Changes at the interface of an antibody Fv and an alanine N-acetyltransferase

The target is [Ribosomal protein bS18]-alanine N-acetyltransferase from Proteinivorax, and the sequence shown may be one domain of it.

Target: MGQYTITPMEDRHISAVVDIEKAVFPNPWSRDAFEKEINENHLANYFVVLHNQKPIGFIGGWFILDECHITNVAVLPSYRRKGLAKKMIAALLELCRAKGVSSVTLEVRASNKGAQKLYKGAGFEVMGVRKAYYTDNNEDALLMWLTEL

Starting antibody Fv, VH and VL, each chain numbered sequentially, our first template: VH: EVQLQESGPSLVKPSQTLSLTCSVTGDSITNQLWSWIRKFPGNKLEYMGYILFGPNNNYHPSLKSRISITRDTSKNQYYLQLNSVTTEDTATYYCARAYYDYWGQGTSVTVSS VL: DIVLTQSPATLSVTPGDSVSLSCRASQSVGKKLHWYQQKSHESPRLLIKYISTRMSGIPSRFSGSGSGTDFTLSINSVETEDFGMYFCQQSIFPPYTFGGGTKLEIK

Co-folded model of the target and the binder:
């Protein structure tokens, strides 16, 4: 039986994170972008979920004063439907509370009904639409907020 | 305590580029979101855009083709460039920290021939 | 863009009066509605964030209320130092926008 652990993202995780990014997103971040995010962006807070010490998902966000802006949530397809994204969100929200963050926001594809249900279940609400936000197919993004932590 | 101070020319000719500097003390420009806001004659405030640490800038859509916000972390300064100005760009320009809890004193810029 | 409409444009009062300034949003802004004061020849100053949270150092005579699209800044017993411009601002949906302002002036 595999063991899942959620831990802060470190340099040693970046190679696997890049592979996850490529497998999940049509416009993946580069390796250099993740290296800068982890090592140079003082606002960034990232976690990985490990299965037997191997990264198989990650979450990240920027802490700007008393708000958190989620940038990425990803789980490898073969590890989905195990509640891992929910656990990563919970870990990030716990850090938000510890840091005095009072609200959290994100963008999600209008077509991504699974992620929308996940975020609604975590207490996020749709507050607006950013038209043609995703440049790969000009898809709208739903702007969601969690306003009570 | 965080302090912001704008500097730059008070007069710019039409079609030229407006360049302003915001000097920040009491906080690192890598820690927060840093904005430019302007106030037109008649007391209208306009959010122009912001810069974060990293590649992600956000600009007001109406300015996107001619605005640039950059930084120099070694000087703890960030900058506004607004290309191809017209008399309609005459305003007081402010730098401000995210959610606008700290503002600079403002610098008045007139665009006139 | 979310339009914030402030009313009245000008409010003439005598010190000691209690007043309310209105801000109406073209769509819901949740709790992301903030109030600023700008006195003549000064920078804007953040008074109240998130509808009703007074910033440190702001007198208790200032209070904010409202929800959804309708918001109010109240000043109980206006003092002479309170005259100036008041702006509301939303931070829910980029681009962030300001209201047109209410000028509070002495009658």
């Amino acid at each position: 039986m595999g063991q899942y652990t959620i831990t802060p993202m470190e340099d040693r995780h970046i190679s696997a994170v890049v592979d996850i990014e490529k497998a999940v997103f049509p416009n993946p971040w580069s390796r250099d972008a993740f290296e800068k995010e982890i090592n140079e962006n003082h606002l960034a807070n990232y976690f990985v979920v490990l299965h037997n010490q191997k990264p198989i998902g990650f979450i990240g966000g920027w802490f700007i004063l008393d708000e958190c802006h989620i940038t990425n949530v990803a789980v490898l397809p073969s590890y989905r439907r195990k509640g891992l994204a929910k656990k990563m969100i919970a870990a990030l929200l716990e850090l938000c509370r510890a840091k005095g963050v009072s609200s959290v926001t994100l963008e999600v594809r209008a077509s991504n009904k699974g992620a929308q249900k996940l975020y609604k279940g975590a207490g996020f609400e749709v507050m607006g639409v950013r038209k043609a936000y995703y440049t790969d197919n000009n898809e709208d993004a739903l702007l969601m907020w969690l306003t009570e932590l | 305590e965080v302090q912001l101070q704008e500097s730059g020319p008070s007069l710019v000719k039409p079609s030229q580029t407006l360049s302003l500097t915001c000097s920040v003390t009491g906080d690192s420009i890598t820690n927060q979101l840093w904005s430019w806001i302007r106030k037109f004659p008649g007391n209208k405030l306009e959010y122009m855009g912001y810069i974060l640490f990293g590649p992600n800038n956000n600009y007001h859509p109406s300015l996107k083709s001619r605005i640039s916000i950059t930084r120099d972390t070694s000087k703890n300064q960030y900058y506004l460039q607004l290309n191809s100005v017209t008399t309609e760009d005459t305003a007081t320009y402010y730098c401000a920290r995210a959610y606008y809890d700290y503002w600079g004193q403002g610098t008045s810029v007139t665009v006139s021939s | 863009d979310i339009v914030l409409t402030q009313s009245p444009a000008t409010l003439s009062v005598t010190p000691g009066d209690s007043v309310s300034l209105s801000c109406r949003a073209s769509q819901s802004v949740g709790k992301k509605l903030h109030w600023y004061q700008q006195k003549s020849h000064e920078s804007p100053r953040l008074l109240i964030k998130y509808i009703s949270t007074r910033m440190s150092g702001i007198p208790s005579r200032f209070s904010g209320s409202g929800s959804g699209t309708d918001f109010t800044l109240s000043i109980n017993s206006v003092e002479t130092e309170d005259f100036g411009m008041y702006f509301c601002q939303q931070s829910i949906f980029p681009p962030y926008t300001f209201g047109g302002g209410t000028k509070l002036e002495i009658k």

Everything said here about binding comes from computed structure predictions, not from measurements.

1. The first candidate changes VL Ile92 to Thr, in CDR-L3. The modelled interface deteriorates, so the template stays as it is. In the template, Ile92 packs against Met127 and Trp145 of the target, a greasy pair of neighbours. Thr92 is not placed with confidence, so we can't name a contact that replaces the old ones. A likely reason is polarity: threonine is less hydrophobic than isoleucine, and this part of the target offers hydrophobic surface.

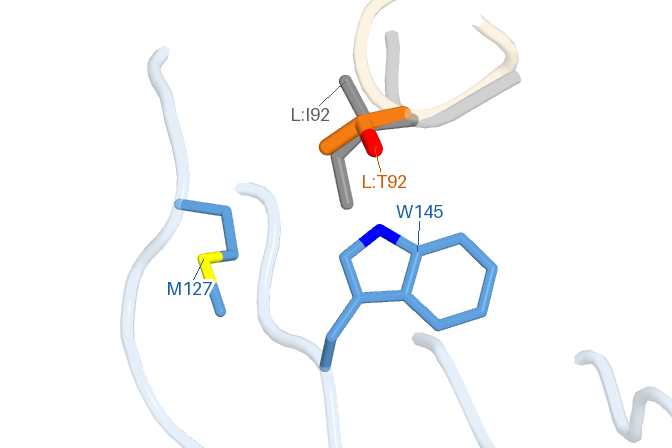
Close-up of VL Ile92 to Thr, with the old side chain in gray, the new one in orange, and target residues Met127 and Trp145 in blue. These views use one predicted model apiece and draw its polar contacts as dashes; the description keeps to bonds found in a majority of the models.

2. Next comes VH Pro55 to Asp, in CDR-H2. The modelled interface improves, and Asp55 goes into the template. Here the contacts leave us without an explanation. Neither proline nor aspartate makes a steady contact with the target in these models. The change swaps a rigid, nonpolar residue for a negatively charged one, but nothing in the pose says which of those differences matters. We carry it forward and watch what Asp55 does later.

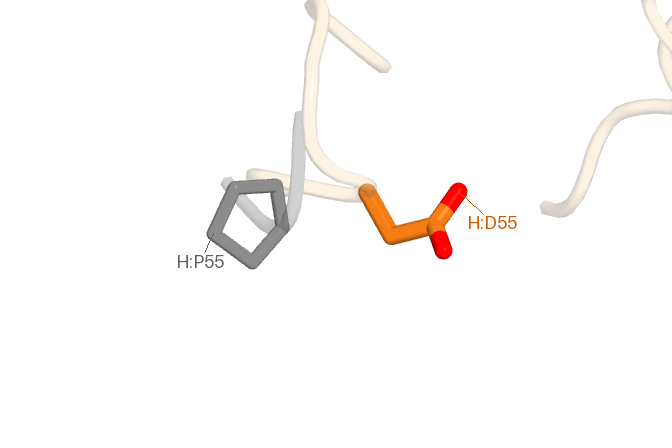
Close-up of VH Pro55 to Asp, where no target residue is close enough to be drawn.

3. This candidate carries two changes, VH Tyr99 to His in CDR-H3 and VL Tyr50 to Trp in CDR-L2. The modelled interface stays level, and neither change is kept. Tyr99 packs on target Leu65 and Glu67 and hydrogen-bonds to Glu67 and His69, whereas His99 holds no steady contact. Tyr50 packs on Asp66 and hydrogen-bonds to Asp66 and Glu67, while Trp50 packs on Asp66 and Ser102 without those hydrogen bonds. Nearby, VL Phe93 trades Met127 for Arg130. So much is lost on paper that a level result is puzzling, and the contacts don't resolve it. Because the changes arrive together, neither can be judged alone.

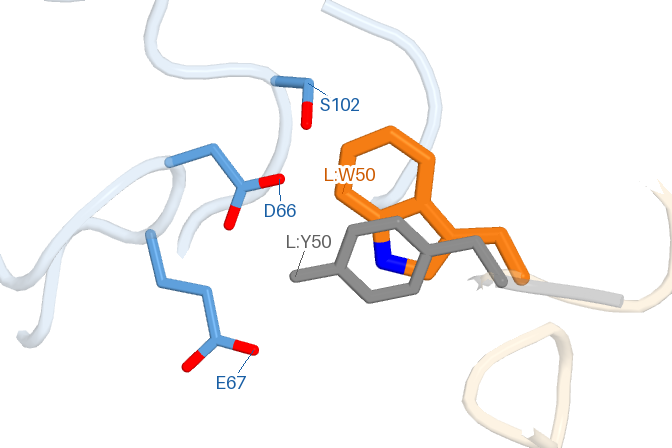
Close-up of VL Tyr50 to Trp, with target residues Asp66, Glu67 and Ser102.

4. VH Tyr99 now changes to Trp, by itself. Again the modelled interface is about even with the template, which stays put. Trp99 keeps the packing on target Leu65 and Glu67 but gives up the hydrogen bonds to Glu67 and His69, and VL Phe93 loses its packing on Met127. Tryptophan is a larger aromatic, so its extra surface may make up for the lost polar contacts.

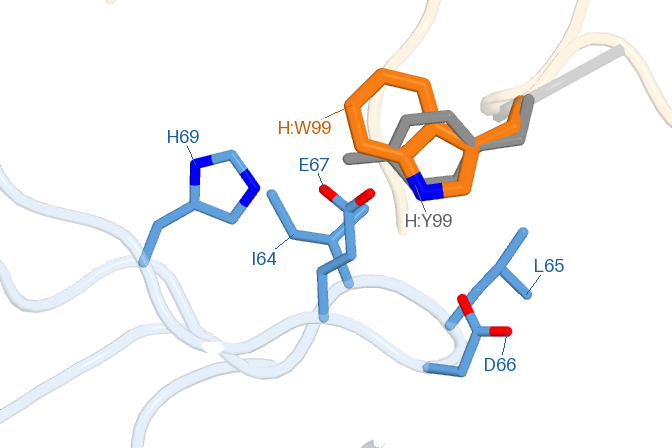
Close-up of VH Tyr99 to Trp, with target residues Ile64, Leu65, Asp66, Glu67 and His69.

5. In CDR-L1, VL Lys32 changes to Leu. The modelled interface neither gains nor loses noticeably, and Lys32 remains in the template. That lysine has a salt bridge with target Glu67, a hydrogen bond to Ser103 and packing on Trp145. Leu32 has none of these and packs on Leu143 instead. Around it, VH Arg97 picks up packing on Leu65, while VL Phe93 lets go of Met127 and Gly128. Perhaps the new hydrophobic contact offsets the lost charge pairing. Either way, a salt bridge in a model is no guarantee that its residue is indispensable.

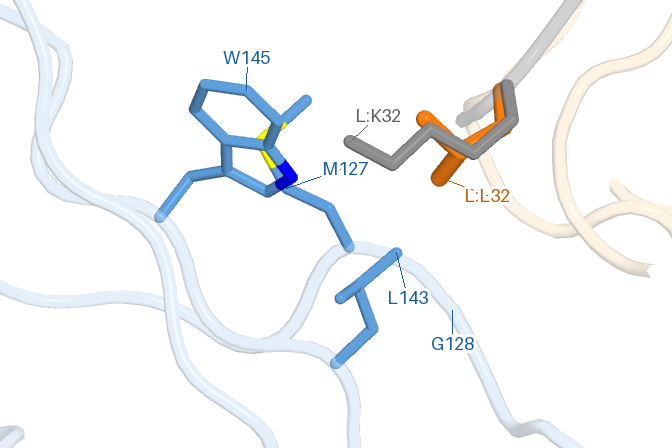
Close-up of VL Lys32 to Leu, the old binder laid onto the new pose, with target residues Met127, Gly128, Leu143 and Trp145.

6. Two changes come together here: VH Arg97 to Tyr in CDR-H3, and VL Ile92 to Lys in CDR-L3. The modelled interface deteriorates badly, and the template is unchanged. Arg97 has only a slight contact with target Leu65, while Ile92 packs on Met127 and Trp145. Neither new side chain is placed reliably. A charged lysine would be a poor match for that hydrophobic pair, which agrees with the weaker prediction for threonine at the same position. Still, the pair is tested as a unit, so how much Tyr97 adds to the damage stays open.

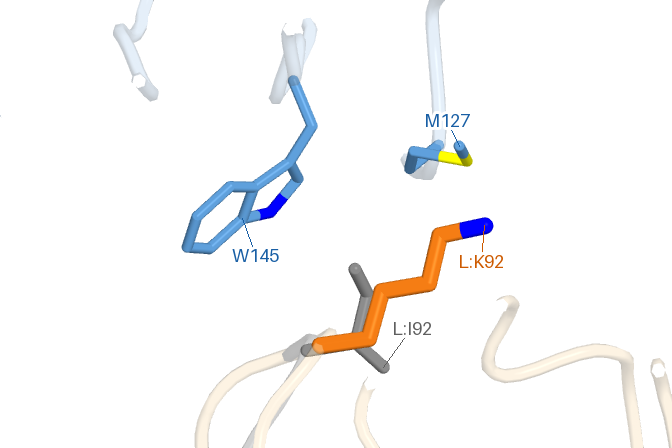
Close-up of VL Ile92 to Lys, the variant laid onto the earlier design's pose, with target residues Met127 and Trp145.

7. VL Phe93, also in CDR-L3, changes to Met. The modelled interface improves, and Met93 joins Asp55 in the template. Phe93 packs on target Met127, Gly128 and Leu143. Met93 keeps Gly128 and Leu143 and exchanges Met127 for Arg130. The count of neighbours hardly moves, so the contacts alone don't account for the gain. What we can say is that the position stays hydrophobic and that an aromatic ring doesn't seem to be required.

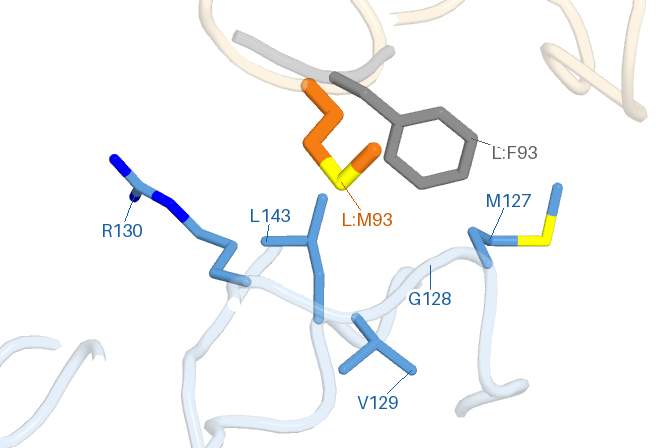
Close-up of VL Phe93 to Met, with target residues Met127, Gly128, Val129, Arg130 and Leu143.

8. The change is VL Ser28 to Gly, in CDR-L1. The modelled interface is essentially unmoved, and Ser28 stays. Serine only grazes target Met127, and glycine, with no side chain to offer, makes no steady contact. Removing a small side chain that does so little probably costs little.

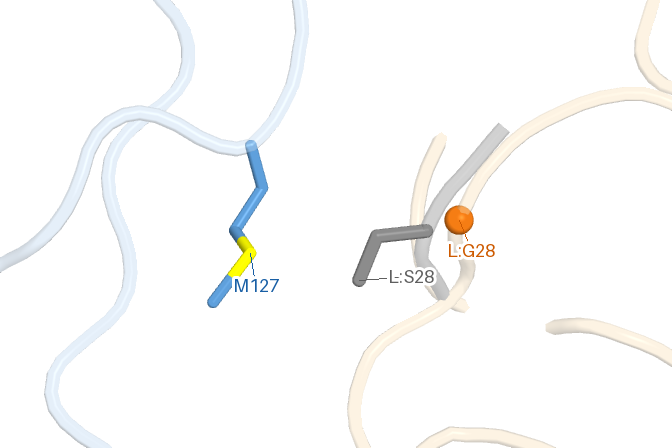
Close-up of VL Ser28 to Gly, with target residue Met127.

9. Back in CDR-H3, VH Tyr99 changes to Gly. The modelled interface holds its level, and Tyr99 is retained. In the current template Tyr99 packs on target Glu67, while Gly99 has just a slight contact with Leu65. The loss spreads to VH Gln32, whose side chain gives up a hydrogen bond to the backbone of Leu65 and its packing there. A drop might seem natural, yet none is predicted. One reading is that tyrosine contributes little in this template, since removing its whole side chain is tolerated.

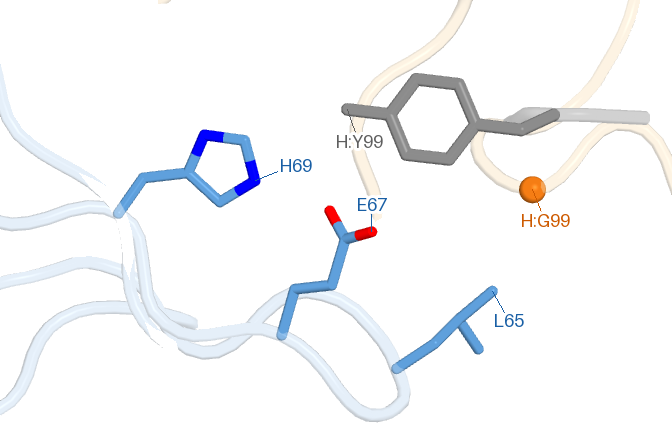
Close-up of VH Tyr99 to Gly, with target residues Leu65, Glu67 and His69.

10. VH Leu52, in CDR-H2, changes to Ile. There is no real shift in the modelled interface, so Leu52 stays. Leucine packs on target Trp62 and Ile64; isoleucine keeps both and adds Leu43, while neighbouring VH Phe53 gains packing on Trp62. The two side chains are isomers with similar hydrophobic character, which plausibly explains why they are interchangeable here.

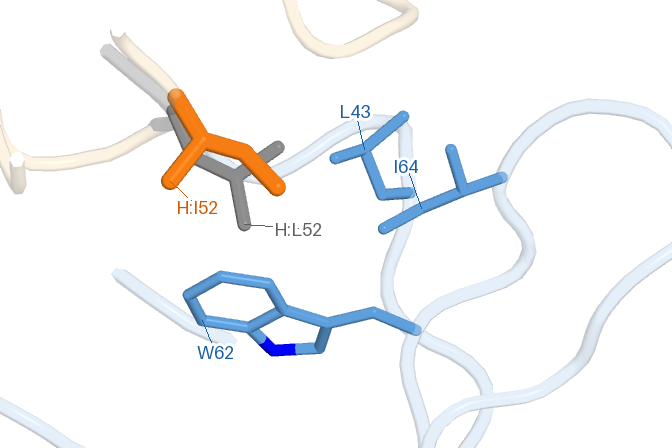
Close-up of VH Leu52 to Ile, with target residues Leu43, Trp62 and Ile64.

11. This candidate pairs VH Phe53 to Gly, in CDR-H2, with VH Tyr99 to Trp, in CDR-H3. The modelled interface improves, and both changes enter the template. Phe53 packs on target Glu40 and Asn41; Gly53 instead makes a hydrogen bond to Asn41 through its own backbone. Trp99 reaches more of the target than Tyr99 does, packing on Ile64, Leu65, Glu67 and His69 and hydrogen-bonding to Glu67. VH Asn56 also gains a hydrogen bond to Glu37, though Gln32 loses its bond to the backbone of Leu65. Trp99 alone left an earlier template level, so the gain may depend on Gly53 or on the combination. The credit belongs to the pair.

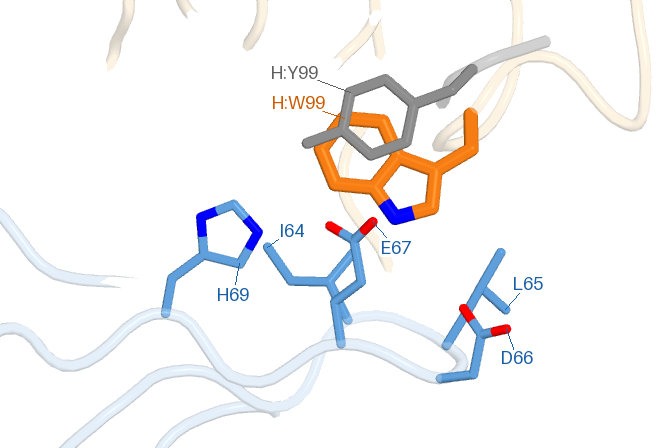
Close-up of VH Tyr99 to Trp, with target residues Ile64, Leu65, Asp66, Glu67 and His69.

12. One position along, VH Gly54 changes to Glu. The modelled interface deteriorates, and Gly54 stays. Glycine makes only slight contact with target Lys36, Glu40 and Asn41. Glu54 does pack on Lys36, and VH Leu52 gains packing on Ile64, but the new negative charge sits close to Glu40, and the backbone hydrogen bond from Gly53 to Asn41 disappears. Repulsion between like charges is a reasonable suspect.

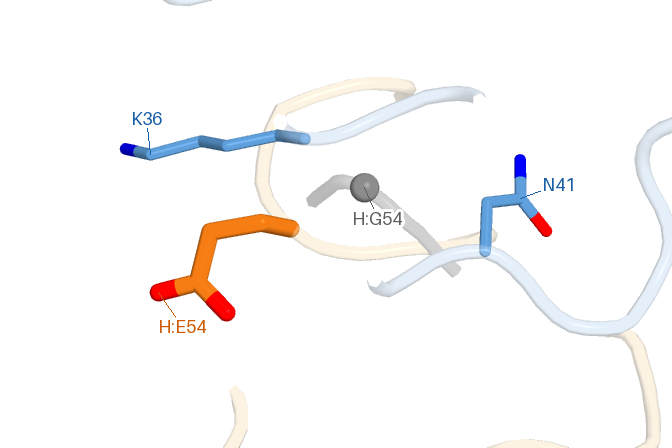
Close-up of VH Gly54 to Glu, with target residues Lys36 and Asn41.

13. On the light chain, VL Ser91 in CDR-L3 changes to Arg. The modelled interface improves, and Arg91 is carried forward. Serine has only a glancing contact with target Trp145. Arginine forms a salt bridge with Glu67, even as VH Trp99 loses its hydrogen bond to that same residue. The pairing of opposite charges probably accounts for the gain.

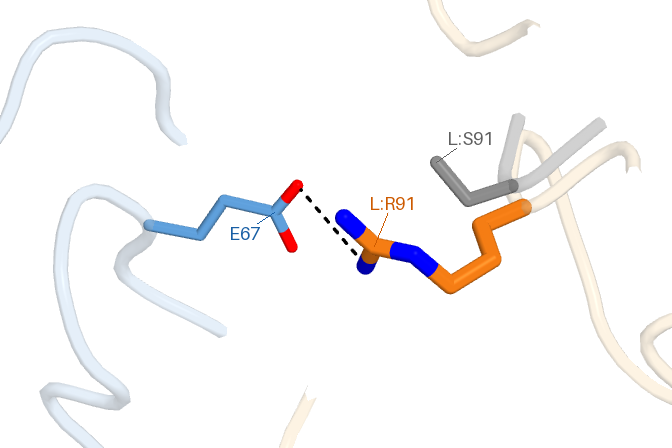
Close-up of VL Ser91 to Arg, with target residue Glu67.

14. The same position is tested again, VL Arg91 to Asn. The modelled interface deteriorates, and Arg91 keeps its place. Asn91 still reaches target Glu67, but with a hydrogen bond in place of a salt bridge. VH Trp99 also loses its hydrogen bond to the backbone of Ile64 and its packing on Leu65. It seems that a neutral polar side chain is a weaker partner for Glu67 than a positively charged one.

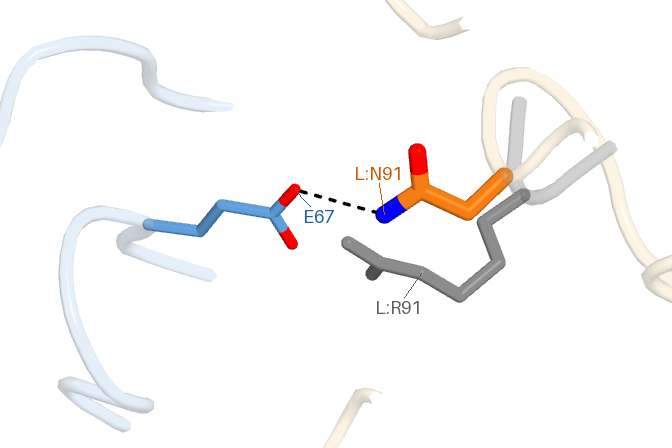
Close-up of VL Arg91 to Asn, with target residue Glu67.

15. Two heavy-chain changes are made together, VH Gln32 to Asn in CDR-H1 and VH Gly53 to Phe in CDR-H2. The modelled interface deteriorates, and the template keeps Gln32 and Gly53. Asn32 has the same slight contacts as Gln32, with target Leu43, Ile64 and Leu65. Phe53 packs on Lys36, Glu40 and Asn41, but Gly53's backbone hydrogen bond to Asn41 goes. So do VH Thr30's hydrogen bond and packing on His42, and the salt bridge between VH Asp55 and Lys36. Those losses could explain the drop, though the pair doesn't tell us which change causes it.

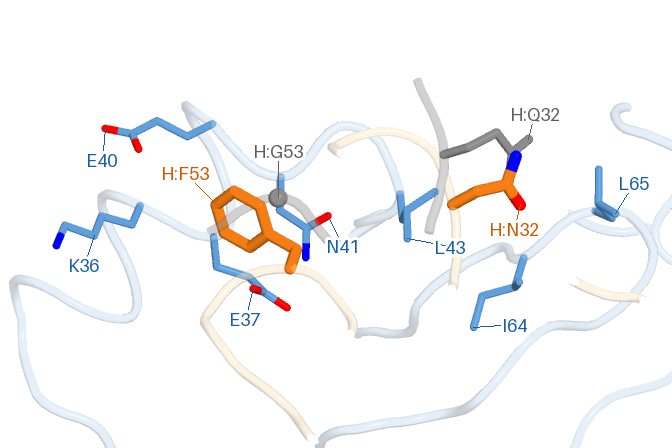
Close-up of VH Gly53 to Phe and VH Gln32 to Asn, with target residues Lys36, Glu37, Glu40, Asn41, Leu43, Ile64 and Leu65.

The overall best is therefore the template set by candidate 13. It carries VH Phe53 to Gly, Pro55 to Asp and Tyr99 to Trp, with VL Ser91 to Arg and Phe93 to Met, and its modelled interface is far better than that of the starting design.

Final design: VH: EVQLQESGPSLVKPSQTLSLTCSVTGDSITNQLWSWIRKFPGNKLEYMGYILGGDNNNYHPSLKSRISITRDTSKNQYYLQLNSVTTEDTATYYCARAWYDYWGQGTSVTVSS VL: DIVLTQSPATLSVTPGDSVSLSCRASQSVGKKLHWYQQKSHESPRLLIKYISTRMSGIPSRFSGSGSGTDFTLSINSVETEDFGMYFCQQRIMPPYTFGGGTKLEIK

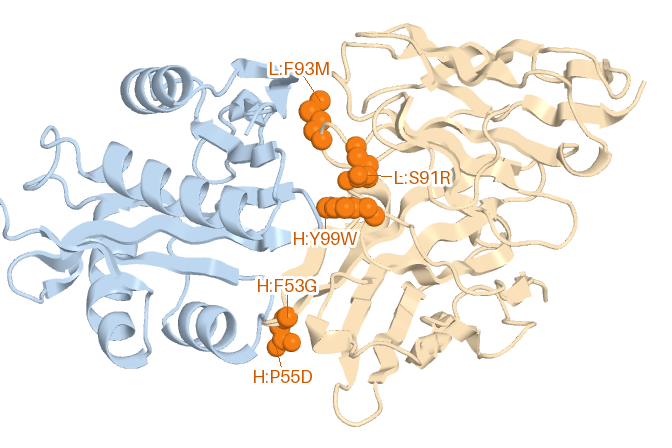
The whole final complex, target in pale blue and binder in pale orange, with the side chains that differ from the start as orange spheres.

So what does this target want from a binder, as far as the predictions go? They favor a hydrophobic side chain at VL 92, against target Met127 and Trp145. Threonine is predicted to be worse there, and lysine belongs to the worst pair we saw. At VL 93 they favor methionine over phenylalanine, beside Leu143. At VL 91 they favor a positive charge facing Glu67, with arginine ahead of both serine and asparagine.

On the heavy chain, VH 52 accepts leucine or isoleucine against Trp62. Glycine at VH 53 looks better than phenylalanine, but both comparisons include a second change. Tryptophan at VH 99 belongs to a winning pair, yet the position also tolerates tyrosine or glycine in earlier templates, so its own value is uncertain. Aspartate at VH 55 is favored over proline, and in the final model it pairs with Lys36.

What to avoid is a polar or charged side chain against the Met127 and Trp145 patch, and a negative charge at VH 54, near Glu40. And a contact drawn in a model is a clue, not a verdict: Lys32 of VL shows a salt bridge with Glu67, yet leucine there is predicted to do about as well.